# Variants of a minibinder against PhoU

The target is the phosphate-specific transport system accessory protein PhoU from Chloroflexota.

Target sequence: MRARFHFDEDLGTLSAELQHLGHMATRAVNEAFSALREHDSERARQVIANDQRINEAERDIETHALRLIATQQPVATDMRRLVVTIEIAGELERIADYAKGIARAVIRDAASLPETIPAEMVQMAQMATTMLTTALEAFVTHDVARAEAIGPVDDDVDALYEQVEKTLLRQMTHDPAASAWVPGALFSAYYLERVADRATNIAERVVYLVNARLVDFNP

Starting binder sequence: MSEAVKEIKYALKHGTGKEIAKVVDKWADKDVDKEELKELFEAVLESDEFGPMAKATAEYKLDKLKS

Every structure and effect described here comes from a computational prediction rather than a measurement.

## 1. M53F

M53F leaves predicted affinity about the same. In helix 4 of the binder, M53 lies against the target's E165 and L186. Phenylalanine keeps L186 and exchanges E165 for L169, apparently an even trade between two hydrophobic side chains. The starting design remains the template, the best design so far and the base for the next mutant.

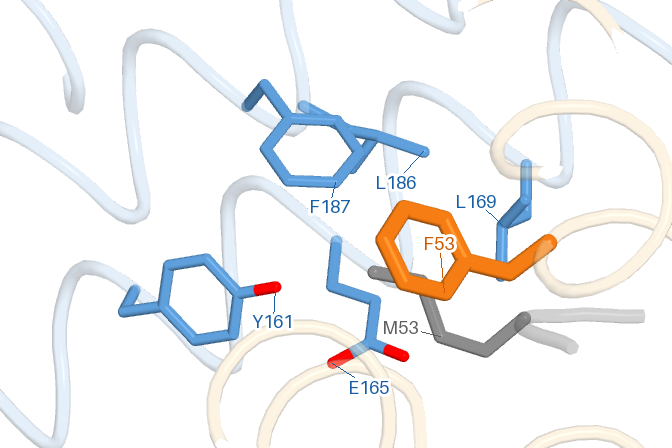
M53F, with the old side chain in gray, the new one in orange, and target residues including E165, L169 and L186 in blue. These views use one predicted model apiece and draw its polar contacts as dashes; the text goes by what most predictions agree on, which may be fewer bonds.

## 2. K18N

The K18N mutant is predicted to bind worse. K18, in binder helix 2, forms salt bridges with the target's D158 and E193 and rests against its Y161. The mutant cannot be placed reliably on the target, so its contacts are unknown, but asparagine may be too short to reach this patch. The template keeps K18.

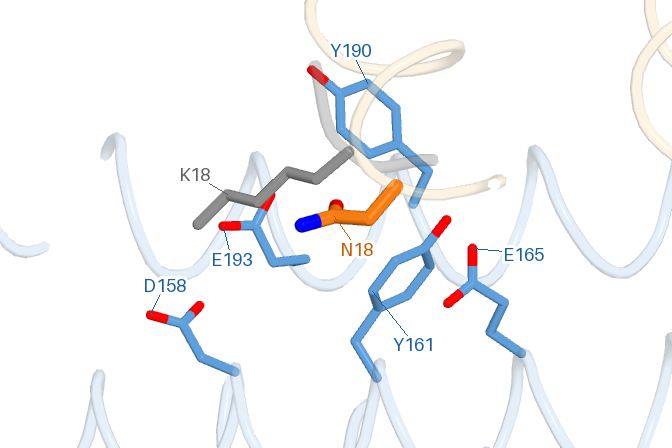
K18N beside target residues D158, Y161, E165, Y190 and E193.

## 3. V24F

With V24F, predicted affinity increases greatly. V24 in helix 2 makes no consistent contact with the target, whereas phenylalanine reaches the target's F187. The larger ring probably fills a gap and buries hydrophobic surface.

Nearby, the binder's K18 backbone gains a hydrogen bond to target E165, and binder D25 gains one to target Y190, although K18 stops packing against target E193. This mutant becomes the template.

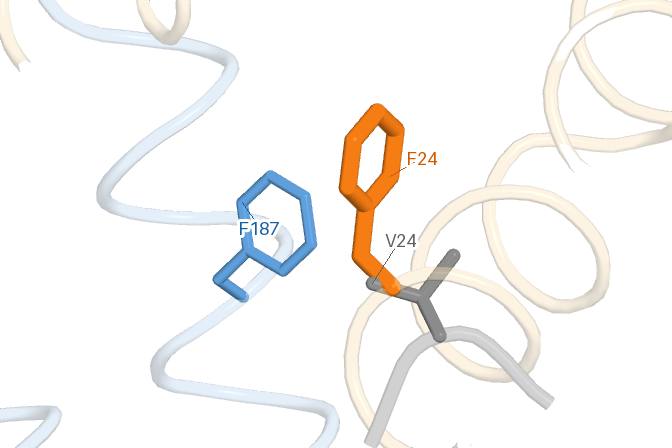
V24F and the target's F187.

## 4. K22I

Predicted affinity is lower with K22I. Both lysine and isoleucine at this helix 2 position lean on the target's Y190, so the contacts do not explain the loss. A more hydrophobic side chain is not automatically an improvement, even beside an aromatic ring. K22 stays.

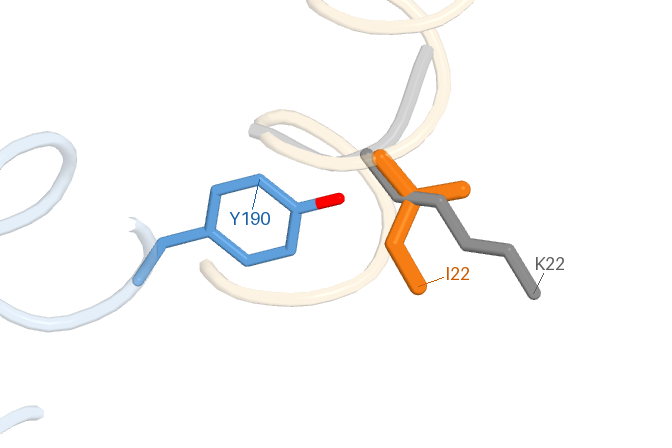
K22I and the target's Y190.

## 5. K22R+F24P

K22R+F24P is predicted to bind far worse. In the template, binder K22 touches target Y190 and binder F24 touches target F187; the mutant has no dependable placement. Proline removes the aromatic ring and, lacking a backbone amide hydrogen, may disrupt helix 2. That makes it the likelier cause, though neither mutation is tested alone. Both are discarded.

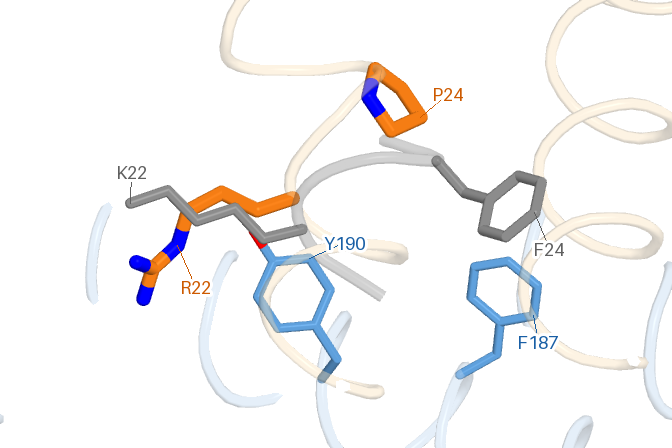
K22R+F24P with target residues F187 and Y190.

## 6. G17P

G17P increases predicted affinity. G17 in helix 2 offers only a backbone hydrogen bond to the target's E165, while the proline ring nestles against target E165, L169 and L186. Proline is generally tolerated near the start of a helix, so here it may add packing at little structural cost.

Elsewhere, binder Y60 trades its contacts with target D109 for F187, binder M53 loses target V182, and binder K64 comes close to the similarly charged target R104. G17P joins V24F in the template.

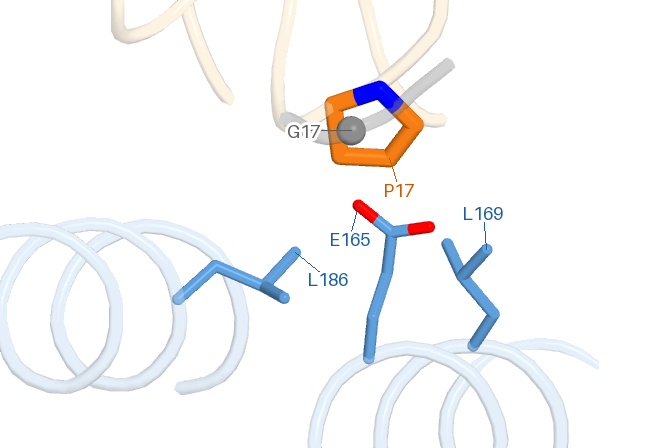
G17P among target residues E165, L169 and L186.

## 7. K18M

K18M makes little difference to predicted affinity. In this template, K18 has no salt bridge: it lies along the target's Y161 and Y190, with a backbone hydrogen bond to E165. Methionine loses that bond but keeps both tyrosine contacts, suggesting that reach matters more here than charge. The template is unchanged.

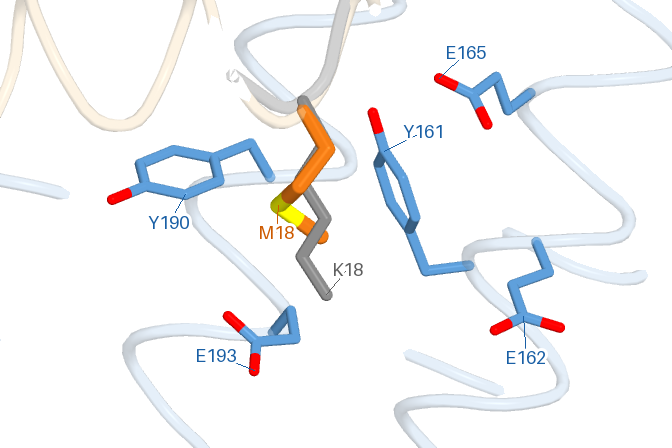
K18M with target residues including Y161, E165 and Y190.

## 8. K22V+P52W

Predicted affinity decreases sharply with K22V+P52W. Beforehand, binder K22 rests on target Y190 and binder P52, in helix 4, only grazes target M172. Afterward, the binder's position is uncertain. Valine is a poor helix former and tryptophan may be too bulky for its site, but their effects cannot be separated. Neither is kept.

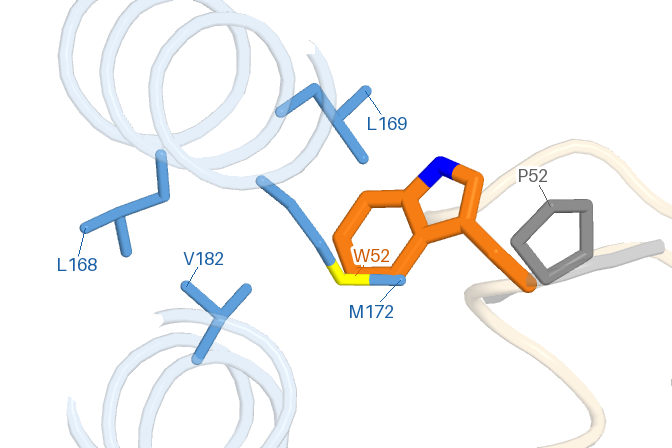
P52W, with the mutant superimposed on the template's pose, near target residues L168, L169, M172 and V182.

## 9. M53F+K64I

For M53F+K64I, predicted affinity is much higher. Both mutations are in helix 4. F53 retains methionine's contacts with target L169, P183 and L186 but loses M172. At position 64, a lysine close to the target's positive R104 gives way to an uncharged isoleucine that packs against it. Binder K18 also gains a salt bridge with target E162, and binder A56 now touches target S179.

Relief of charge repulsion is a plausible explanation, since M53F alone changes little in mutant 1. That comparison uses a different template, however, so the gain belongs to the pair. Both are carried forward.

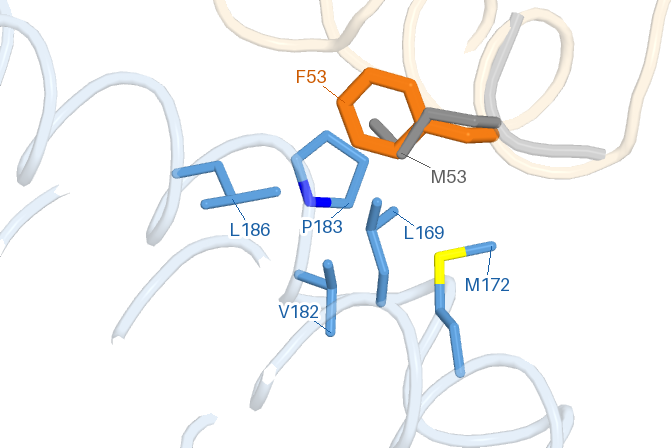
M53F amid target residues L169, M172, V182, P183 and L186.

## 10. K18R

The K18R mutant is predicted to bind about as well as the template. Arginine preserves lysine's contacts and adds salt bridges with the target's D158 and E193. Meanwhile, binder D29 comes near target D97, another negative charge. This repulsion may offset the new bridges, or they may simply be worth little. Lysine is retained.

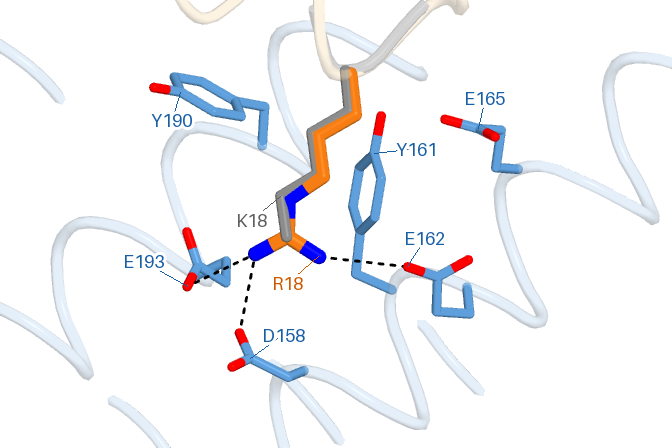
K18R with target residues including D158, E162 and E193.

## 11. A56S

Predicted affinity holds steady with A56S. Alanine in helix 4 touches the target's S179 and P183, while serine touches only P183. The similarly small side chain seems to fit, but its hydroxyl gains no hydrogen bond to the target. The template keeps A56.

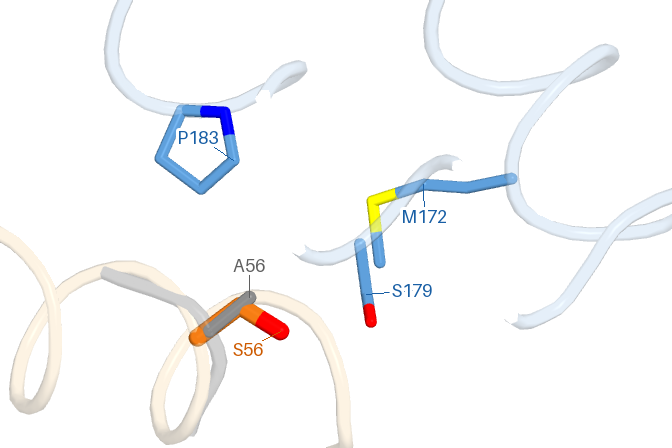
A56S near target residues M172, S179 and P183.

## 12. K18Y

K18Y has no appreciable effect on predicted affinity. Tyrosine maintains the contacts with target Y161, Y190 and E165, and replaces the E162 salt bridge with packing and a hydrogen bond to E193. Binder D25 loses its salt bridge with target R194. As with methionine and arginine, reaching both target tyrosines appears sufficient. The mutation is not adopted.

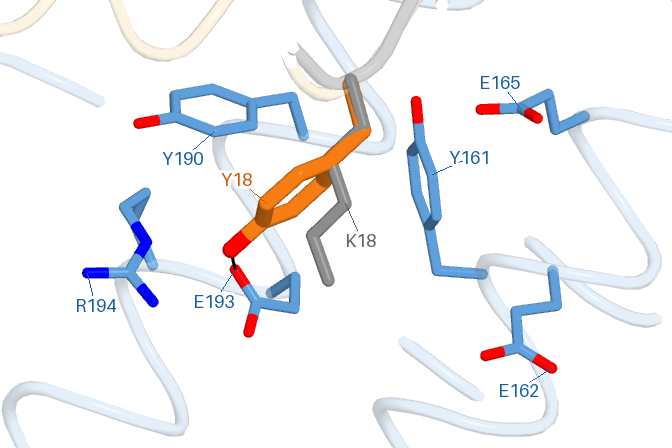
K18Y with target residues including Y161, Y190, E193 and R194.

## 13. K61Q

With K61Q, predicted affinity is essentially unchanged. K61 in helix 4 lies against the target's F187, which glutamine only brushes. Several other binder residues cover that ring, perhaps making this contact dispensable. The template stays as it is.

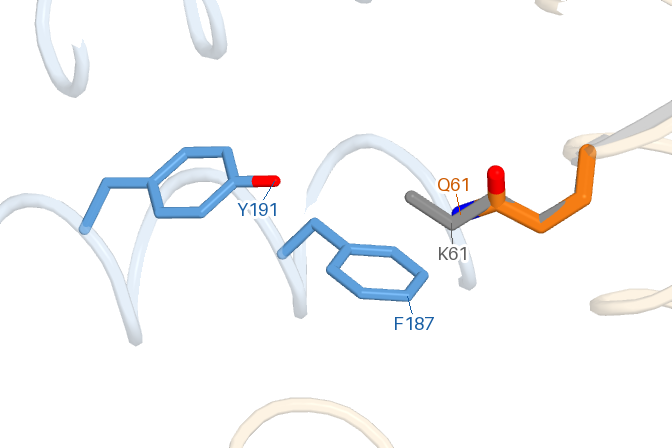
K61Q beside target residues F187 and Y191.

## 14. A56W+D63Y

The A56W+D63Y mutant is predicted to bind much worse. Where A56 touches target S179 and P183, tryptophan spreads across R108, D109, P183, G184 and F187, with a hydrogen bond to D109. Farther along helix 4, D63 loses its salt bridge with target R108, and the replacing tyrosine finds no stable partner.

Binder D29 and E59 gain salt bridges with target R94 and R108, respectively, but binder P17, F24 and F53 lose their respective contacts with target E165, F187 and L169. Tryptophan may pry the interface out of position, and losing D63 may also be costly. Both mutations are dropped.

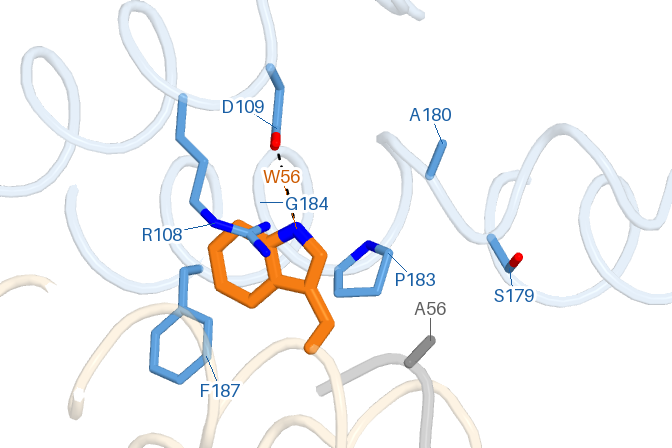
A56W with target residues including R108, D109, P183 and F187.

## 15. K18Q+T57V

K18Q+T57V lowers predicted affinity. Glutamine keeps the contacts with target Y161 and E165 but loses Y190 and the E162 salt bridge. In helix 4, valine touches target F187 just as threonine does, yet binder F53 loses target P183 and binder A56 loses target S179. Looser packing along either helix could be responsible, and neither mutation is kept.

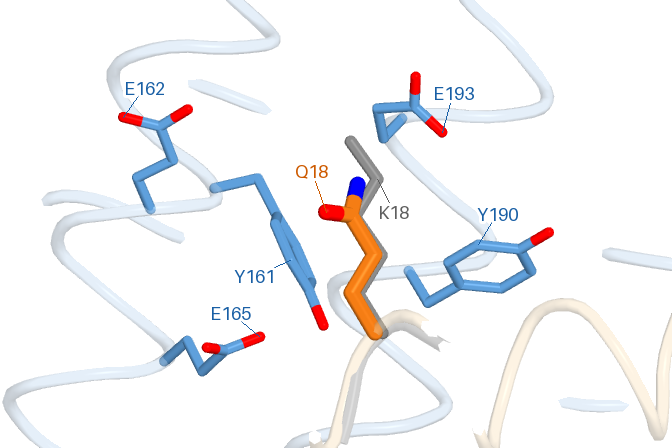
K18Q with target residues including Y161, E162, E165 and Y190.

## The best design

The best design carries G17P+V24F+M53F+K64I and is predicted to bind far better than the starting binder.

Final sequence: MSEAVKEIKYALKHGTPKEIAKVFDKWADKDVDKEELKELFEAVLESDEFGPFAKATAEYKLDILKS

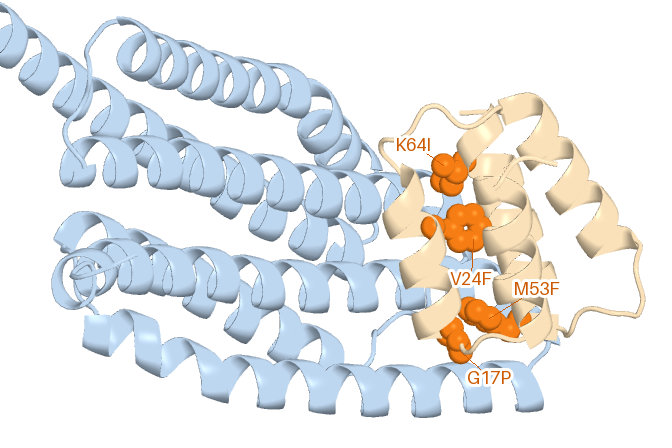
The final complex, with the target in pale blue, the binder in pale orange, and side chains that differ from the start as orange spheres.

## What PhoU wants from a binder

The predictions favor two binder helices covering the target's helical surface around F187 and Y190. In helix 2, they prefer proline at 17 against target L169 and L186, and phenylalanine at 24 against target F187. Position 18 accepts varied long side chains that reach target Y161 and Y190, while 22 fares better as lysine than as isoleucine. Binder A21 and D25 are never varied, but the first packs against target F187 and Y190, and the second makes polar contacts with target R94, Y98, Y190 and R194.

In helix 4, the predictions favor a hydrophobic residue at 53 together with isoleucine at 64, beside target R104. The best design also keeps a small residue at 56, T57 and Y60 against target F187, and D63 paired with target R108. Position 61 tolerates losing its charge.

Asparagine at 18 and isoleucine at 22 are best avoided. Paired mutations also caution, less conclusively, against proline at 24, tryptophan at 52 or 56, removing the acid at 63, and positive charge at 64. Extra contacts or salt bridges do not by themselves raise predicted affinity, particularly when existing packing is lost.